# Side-chain changes in a minibinder against a lipocalin-like protein

The starting design is a 69-residue minibinder with three helices, set against a lipocalin-like protein from Flavobacteriaceae.

Target sequence: MSFNQSKIAELQGTYYSVENGFERWSIMELSENGIFIYKYGLSACQAEITGTYSIENNRIRFKNDKEFTKEYLESERESLVKLDSTFAGIEIPIYPDLSLTEWKIKKNSIKPISEIDSGCITEKGKHIKR

Starting binder sequence: MKFFFSGRELSPLFPRVSHHAFRLVKNDPSPEGVERAREALRRIAEKLGGITEEEVEREIEIIRRAVAQ

Structure prediction before any mutation:
Amino acid sequence: MSFNQSKIAELQGTYYSVENGFERWSIMELSENGIFIYKYGLSACQAEITGTYSIENNRIRFKNDKEFTKEYLESERESLVKLDSTFAGIEIPIYPDLSLTEWKIKKNSIKPISEIDSGCITEKGKHIKR
Amino acid sequence: MKFFFSGRELSPLFPRVSHHAFRLVKNDPSPEGVERAREALRRIAEKLGGITEEEVEREIEIIRRAVAQ
């Protein structure tokens, strides 16, 4: 098992923010195959971001799947406009670009080094592995 | 992608309009900005069905509170 594979095996899992509650949540899923899924919400304002991650110097670096996100958002906008044309001017949501930050790794927790703006929440807190 | 609201699965179009409503209030928290956000949520709720006026008002209040922080 390579050094990187061993670190990923230890890190993999689902991490929930300390402030994870009914109305507001932030969840980071890290898989063995180097895929992340970041989920967040403030009541109905919810989203899911995916991409790849790697480990460097006890930090997690991310690369968002921007092409998938763009295609999904455009398809959603088209559906919304078909449903009601008054939404033709709706803005593309602000989705977090996790490549602009790193997360620290601790024994059973991870934490963004800098604040993440997800559009309807901001997140800088510890996420605990469950 | 699956989204849940009050224990029910929602069309993903509702979260999309919720993002838009949040930005409307953040950019203009005056009564006029809040009313534009409320109208957007009311519209999508009417088109999709299954979402009450009370739920729309609760969503607006959650947004107002979050923006004020």
């Amino acid at each position: 098992m390579s050094f990187n594979q061993s670190k990923i095996a230890e890190l993999q899992g689902t991490y929930y923010s300390v402030e994870n509650g009914f109305e507001r949540w932030s969840i980071m899923e890290l898989s063995e195959n180097g895929i992340f899924i970041y989920k967040y919400g403030l009541s109905a304002c919810q989203a899911e971001i995916t991409g790849t991650y790697s480990i460097e110097n006890n930090r997690i670096r991310f690369k968002n799947d921007k092409e998938f996100t763009k295609e999904y958002l455009e398809s959603e906008r088209e559906s919304l406009v078909k449903l009601d044309s008054t939404f033709a001017g709706i803005e593309i949501p602000i989705y977090p670009d996790l490549s602009l930050t790193e997360w620290k790794i601790k024994k059973n927790s991870i934490k963004p080094i800098s604040e993440i703006d997800s559009g309807c929440i901001t997140e800088k807190g510890k996420h605990i592995k469950r | 992608m699956k989204f849940f609201f009050s224990g029910r699965e929602l069309s993903p179009l509702f979260p999309r309009v919720s993002h838009h409503a949040f930005r409307l209030v953040k950019n203009d928290p005056s009564p006029e900005g809040v009313e534009r956000a409320r109208e957007a949520l009311r519209r999508i709720a009417e088109k999709l069905g299954g979402i009450t006026e009370e739920e729309v008002e609760r969503e607006i209040e959650i947004i107002r509170r979050a923006v004020a922080q």

The binder's opening loop runs beside the target strand containing Gln46. Helix 1 makes the broadest contact, reaching from target Leu42 and Cys45 to the helix bearing Glu76 and Leu80. Helix 2 meets the target loop around Asp84 and Phe87, while helix 3 lies near target Glu23 and Ser43.

All structures and binding effects here are computed predictions, not experimental results. Each variant is made from the best design so far, called the baseline, and compared with it. Mutations are always in the binder.

## 1. His19 to Val

Binder His19, in helix 1, touches target Tyr40, Cys45 and Pro93 and hydrogen-bonds to the Gln46 backbone. What happens when it becomes valine?

Predicted binding is about the same, and histidine stays. Val19 reaches only target Cys45, but binder Arg58 gains a salt bridge to target Glu23, which may help offset the losses.

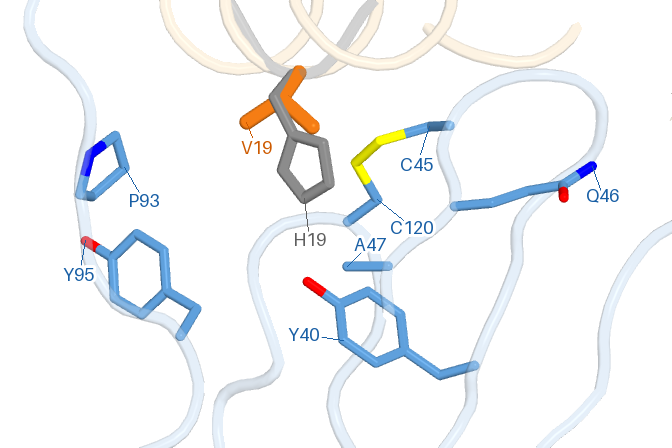
His19 (gray) to Val (orange), with target residues including Tyr40, Cys45 and Gln46 in blue. Dashes in these pictures mark polar contacts in a single prediction; a bond that most other predictions lack is treated as absent in the text.

## 2. Ile62 to Asn

In helix 3, Ile62 rests against target Glu23, Leu42 and Ser43. How does a polar asparagine compare?

The variant scores level with the baseline and is set aside. Asn62 touches only target Ser43 but hydrogen-bonds to it, plausibly an even trade for the lost nonpolar contact.

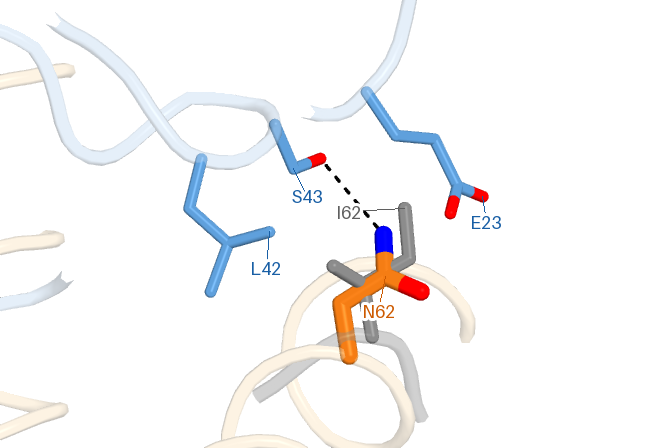
Ile62 to Asn beside target Glu23, Leu42 and Ser43.

## 3. Met1 to Ile

The binder's first residue lies against target Glu48 and Tyr72. Does replacing flexible methionine with branched isoleucine matter?

The mutation is computed to be neutral, so Met1 remains. Isoleucine keeps both partners, suggesting that either nonpolar shape can cover this spot.

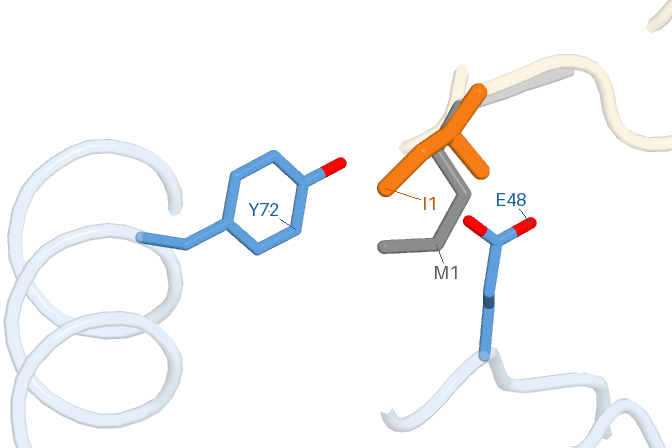
Met1 to Ile with target Glu48 and Tyr72.

## 4. Leu13 to His

Leu13, in helix 1, leans on Glu76, Ser79 and Leu80 of the target helix. What does histidine do here?

This variant is predicted to bind more tightly and becomes the baseline. His13 keeps those contacts and adds hydrogen bonds to target Glu76 and Ser79. Its ring nitrogens probably suit this partly polar surface better than leucine's hydrocarbon.

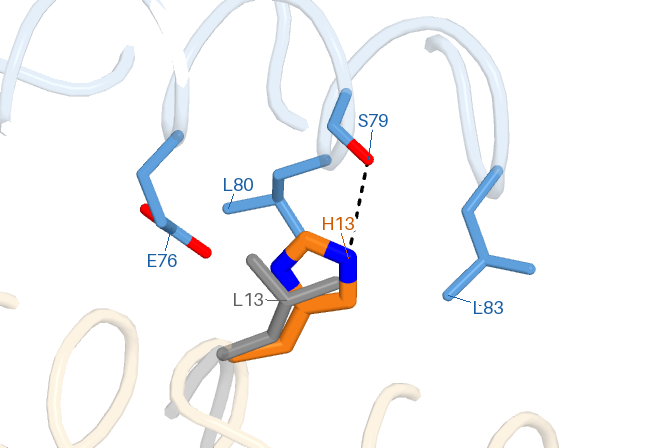
Leu13 to His facing target Glu76, Ser79 and Leu80.

## 5. Phe3 to Tyr

Phe3, in the opening loop, covers target Gln46 and Ala47. What follows from adding a hydroxyl to make tyrosine?

Predicted binding is far weaker, and phenylalanine is retained. Tyr3 still meets target Gln46 but loses Ala47. The hydroxyl may be costly to bury without a partner, though the small contact change hardly explains so large a drop.

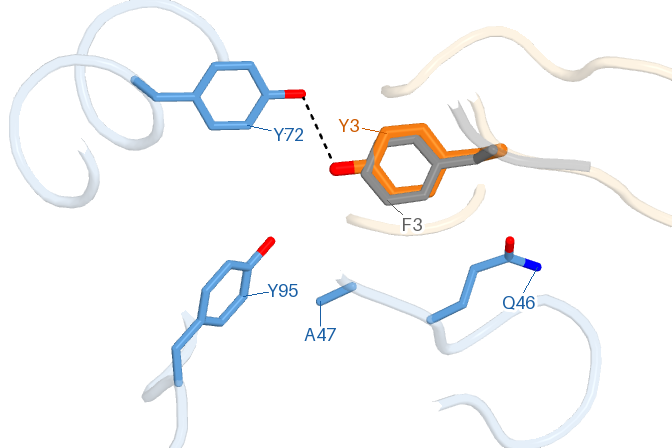
Phe3 to Tyr near target Gln46, Ala47, Tyr72 and Tyr95.

## 6. Pro12 to Lys

Pro12, early in helix 1, only grazes target Tyr72 and Glu76. How does a positively charged lysine fare?

It scores below the baseline and is dropped. Lys12 lies against target Glu76 without forming a salt bridge, and binder His13 loses its hydrogen bond and packing with that glutamate. Lysine may be crowding out its neighbor.

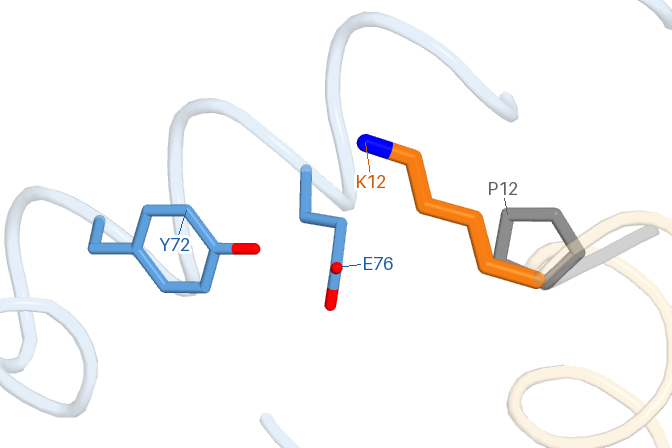
Pro12 to Lys beside target Tyr72 and Glu76.

## 7. His19 to Val, with His13 present

Binder His19 now touches target Cys45, Pro93 and Cys120 and still bonds to the Gln46 backbone. What does valine do in this setting?

The variant is expected to be a much weaker binder, so His19 stays. Val19 keeps only target Cys45 and Pro93, and binder His13 loses its hydrogen bond to target Glu76. The same mutation is neutral in variant 1, so its cost may come partly from disturbing a bond the starting design lacks.

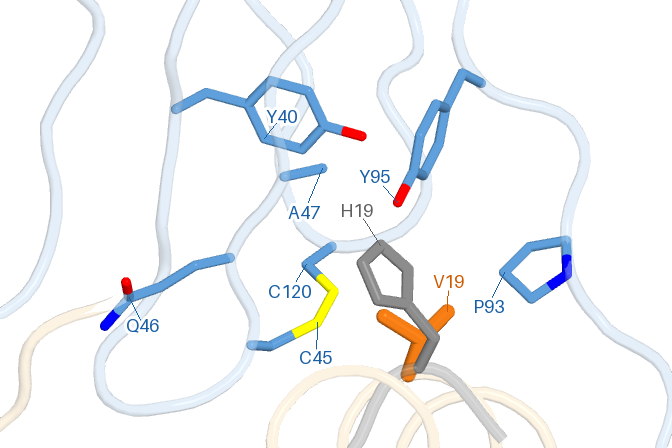
His19 to Val among target Cys45, Gln46, Pro93 and Cys120.

## 8. Ile44 to Tyr

Ile44, in helix 2, sits against target Phe87. What is the effect of an aromatic tyrosine?

The mutation is computed to be strongly unfavorable and is not kept. Tyr44 only brushes target Phe87, and binder His13 loses its hydrogen bond to target Ser79. The bulky ring may fit poorly enough to shift neighboring contacts.

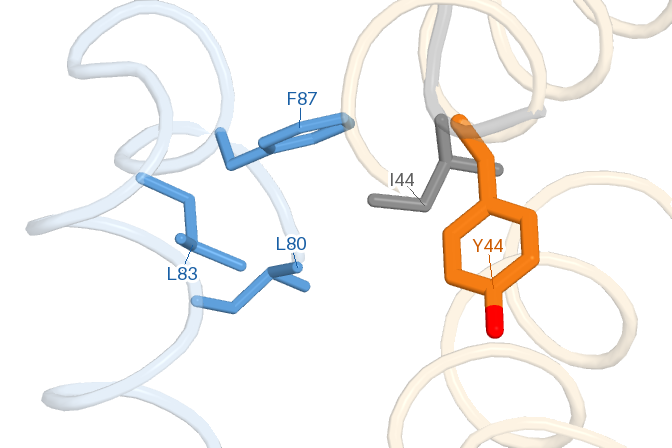
Ile44 to Tyr near target Leu80, Leu83 and Phe87.

## 9. Lys47 to Gly

Also in helix 2, Lys47 lies along target Leu83 and Asp84. What if glycine removes the side chain?

Predicted binding is weaker, and the baseline stands. Gly47 scarcely reaches target Leu83 and loses Asp84. Both the missing contact and glycine's tendency to loosen helices could contribute.

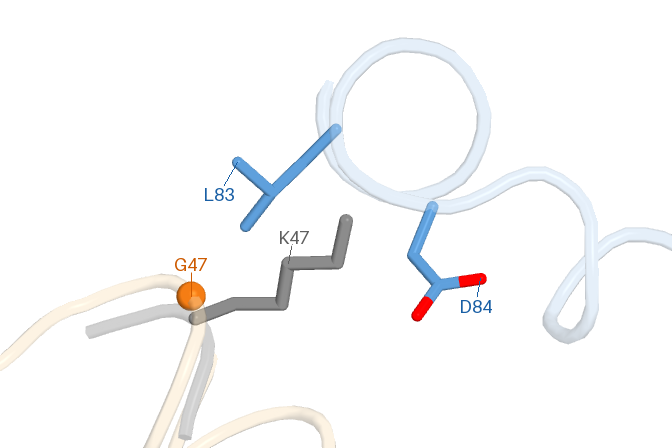
Lys47 to Gly with target Leu83 and Asp84.

## 10. Phe5 to Leu

Phe5, in the opening loop, contacts target Ala44. How does the smaller leucine compare?

The variant scores above the baseline and replaces it. Leu5 touches target Ser43 as well as Ala44, perhaps because a branched chain nestles against this short loop more easily than a flat ring.

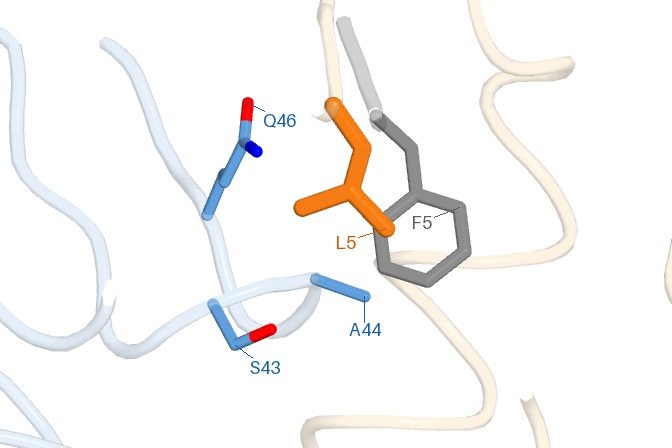
Phe5 to Leu beside target Ser43, Ala44 and Gln46.

## 11. Leu10 to Ile and Ile44 to Leu

Binder loop residue Leu10 skims target Ala44 and Gln46, while binder Ile44 meets target Phe87. What happens when each becomes its isomer?

Predicted binding hardly changes, and the pair is set aside. Ile10 grazes only target Gln46, and Leu44 preserves the contact with target Phe87. Position 44 seems to accept a similarly sized aliphatic residue more readily than tyrosine, although leucine is not tested alone.

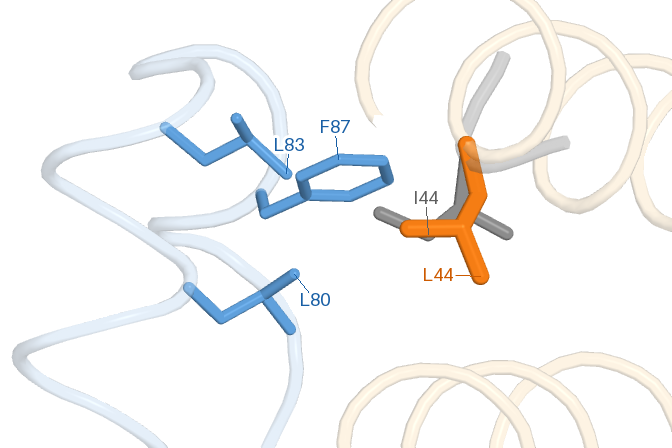
Ile44 to Leu near target Leu80, Leu83 and Phe87.

## 12. Met1 to Ile, with Leu5 and His13 present

Met1 still rests on target Glu48 and Tyr72. How does isoleucine behave on the current baseline?

Again it scores about the same, and methionine stays. Ile1 holds the same partners, supporting the idea that the two side chains are interchangeable here.

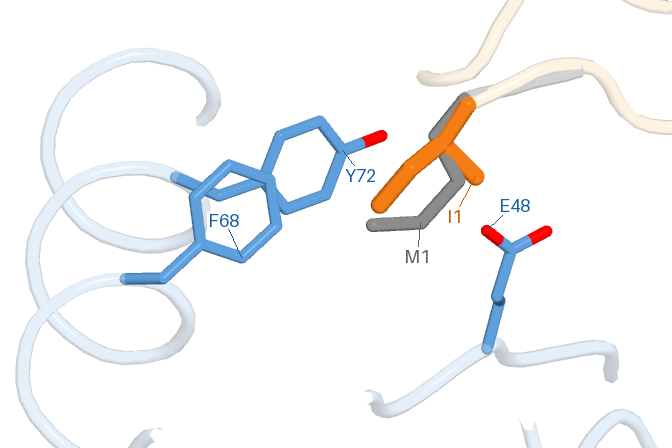
Met1 to Ile among target Glu48, Phe68 and Tyr72.

## 13. Ser6 to Arg and Leu10 to Ile

In the opening loop, Ser6 has no lasting target contact, and Leu10 lightly touches target Ala44 and Gln46. What do arginine and isoleucine do together?

The variant is expected to be a stronger binder, and both mutations enter the baseline. Arg6 forms a salt bridge with target Glu23, while Ile10 has no consistent partner. Binder His19 also switches its hydrogen bond from the target's Gln46 backbone to Tyr40. The charge pair is a plausible contributor, but neither mutation is tested alone.

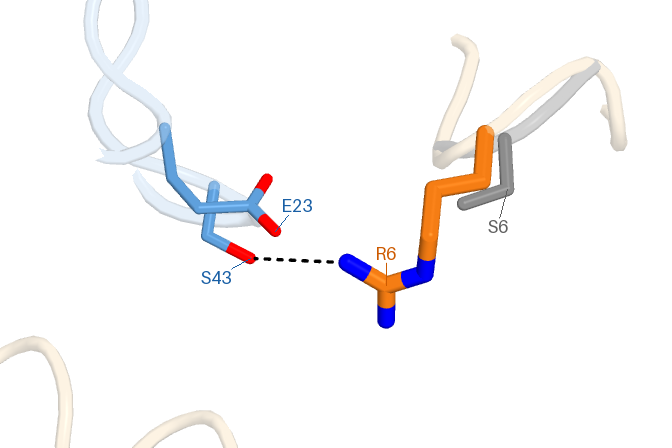
Ser6 to Arg with target Glu23 and Ser43.

## 14. Phe3 to Gln

Phe3 continues to cover target Gln46 and Ala47. How does a flexible, polar glutamine fare?

This variant is predicted to bind more weakly and is dropped. Gln3 makes only glancing contact with target Gln46, Ala47 and Tyr72. Together with the tyrosine result, this suggests that the site prefers a fully nonpolar side chain.

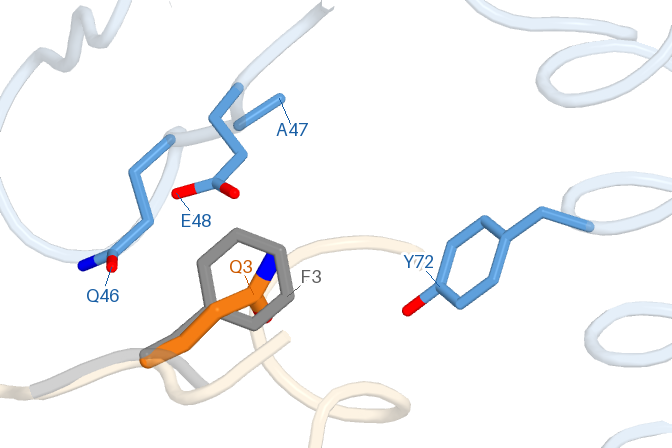
Phe3 to Gln near target Gln46, Ala47 and Tyr72.

## 15. Ser18 to Phe and His19 to Glu

In helix 1, Ser18 touches target Ala44 and Cys45. Binder His19 bonds to target Tyr40 and contacts Cys45, Gln46, Pro93 and Gly119. What comes of placing phenylalanine and glutamate here?

The pair scores far below the baseline and is discarded. Phe18 meets target Leu42, Ser43 and Cys45. Glu19 keeps target Pro93 and Gly119 and bonds to the Ile94 backbone, but loses the other partners. Added bulk, a partly buried charge or both could be responsible.

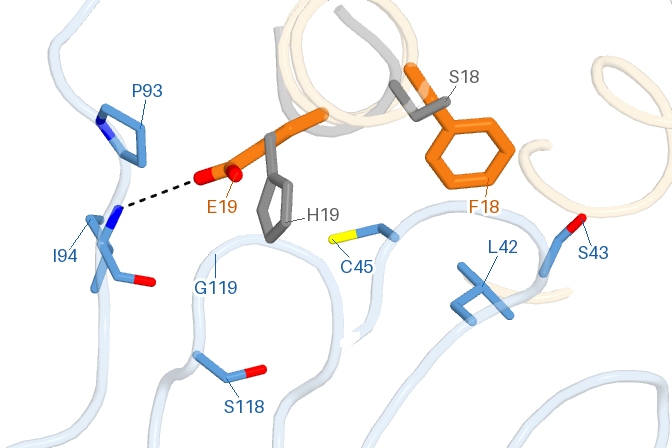
Ser18 to Phe and His19 to Glu among target Leu42, Cys45, Pro93 and Ile94.

## 16. Phe22 to Gln and Arg65 to Phe

Binder Phe22, in helix 1, covers target Leu42, Gly119 and Cys120. Binder Arg65, in helix 3, touches the target's own Phe22. How do glutamine and phenylalanine compare?

Together they are computed to be highly unfavorable, and neither is kept. Gln22 trades the ring's contacts for a hydrogen bond to the target's Ile121 backbone, while Phe65 still meets target Phe22. Binder His19 loses its bond to target Tyr40. Lost packing or lost positive charge may matter, but the effects cannot be separated.

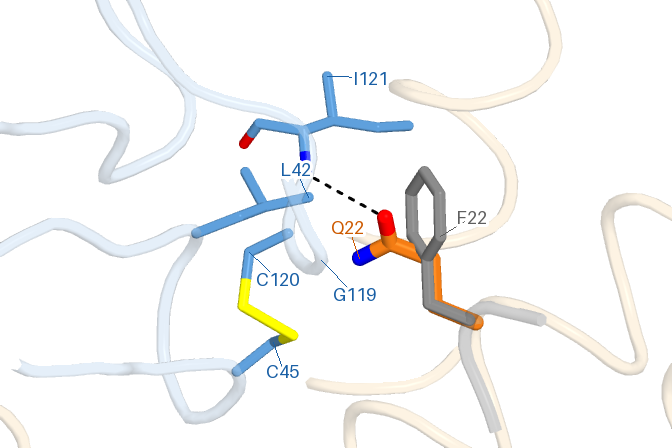
Binder Phe22 to Gln beside target Leu42, Gly119, Cys120 and Ile121.

## 17. Val17 to Ile

Val17, in helix 1, contacts target Leu80 and Phe87. Does isoleucine's extra carbon make a difference?

Predicted binding is essentially unchanged, so valine remains. Ile17 has the same partners, suggesting that this nonpolar patch accommodates either size.

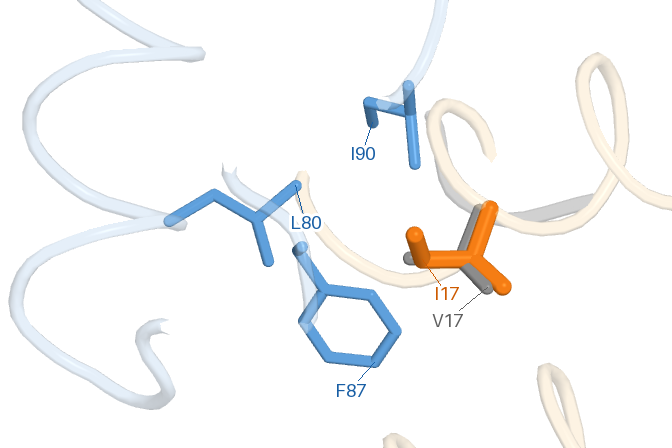
Val17 to Ile facing target Leu80, Phe87 and Ile90.

## 18. Phe22 to Val

Binder Phe22 still lies over target Leu42, Gly119 and Cys120. What happens with a small, nonpolar valine?

The variant scores on a par with the baseline, which is retained. Val22 touches target Cys45 instead, and binder Lys26 bonds to the target's Gly119 backbone. Binder His19 moves its hydrogen bond from target Tyr40 back to the Gln46 backbone. These adjustments may compensate, so losing the ring is unlikely to explain variant 16 by itself.

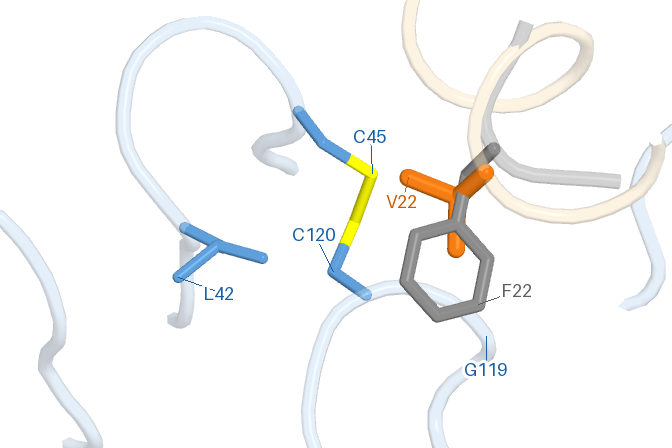
Binder Phe22 to Val near target Leu42, Cys45, Gly119 and Cys120.

## What the target wants from a binder

The best design is variant 13, which carries Phe5 to Leu, Ser6 to Arg, Leu10 to Ile and Leu13 to His. It is predicted to bind far more tightly than the start, and its interface is modelled with confidence.

Final binder sequence: MKFFLRGREISPHFPRVSHHAFRLVKNDPSPEGVERAREALRRIAEKLGGITEEEVEREIEIIRRAVAQ

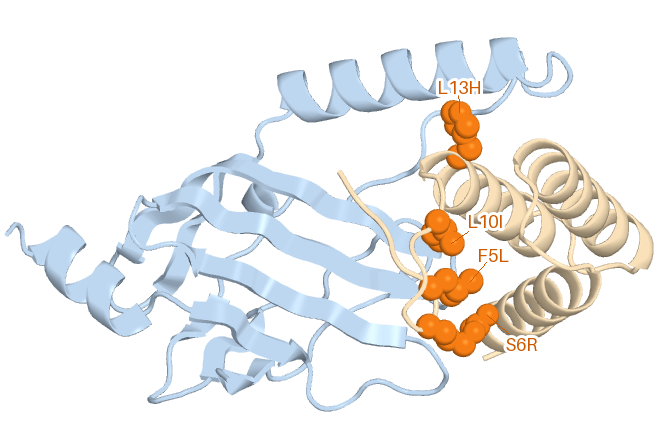
The final complex, with the target pale blue, the binder pale orange and side chains that differ from the start as orange spheres.

In helix 1, the predictions favor side chains that both pack and hydrogen-bond: His13 against target Glu76 and Ser79 and, once that is present, His19 near target Tyr40 and Gln46. In the opening loop, they favor nonpolar Phe3 over target Gln46 and Ala47, and compact Leu5 at target Ser43 and Ala44. Arg6, facing target Glu23, is favored together with Ile10. In helix 2, they prefer an aliphatic residue at position 44 against target Phe87, and lysine over glycine at 47.

Binder positions 1, 17 and 22 accept the nonpolar alternatives tried, and 62 accepts asparagine, all without predicted gain. The predictions disfavor polar groups at 3, lysine at 12, tyrosine at 44, Phe18 combined with Glu19, and Gln22 combined with Phe65. Valine at 19 is tolerated in the starting design but strongly disfavored alongside His13, so a neutral mutation needs checking again when the surrounding interface changes.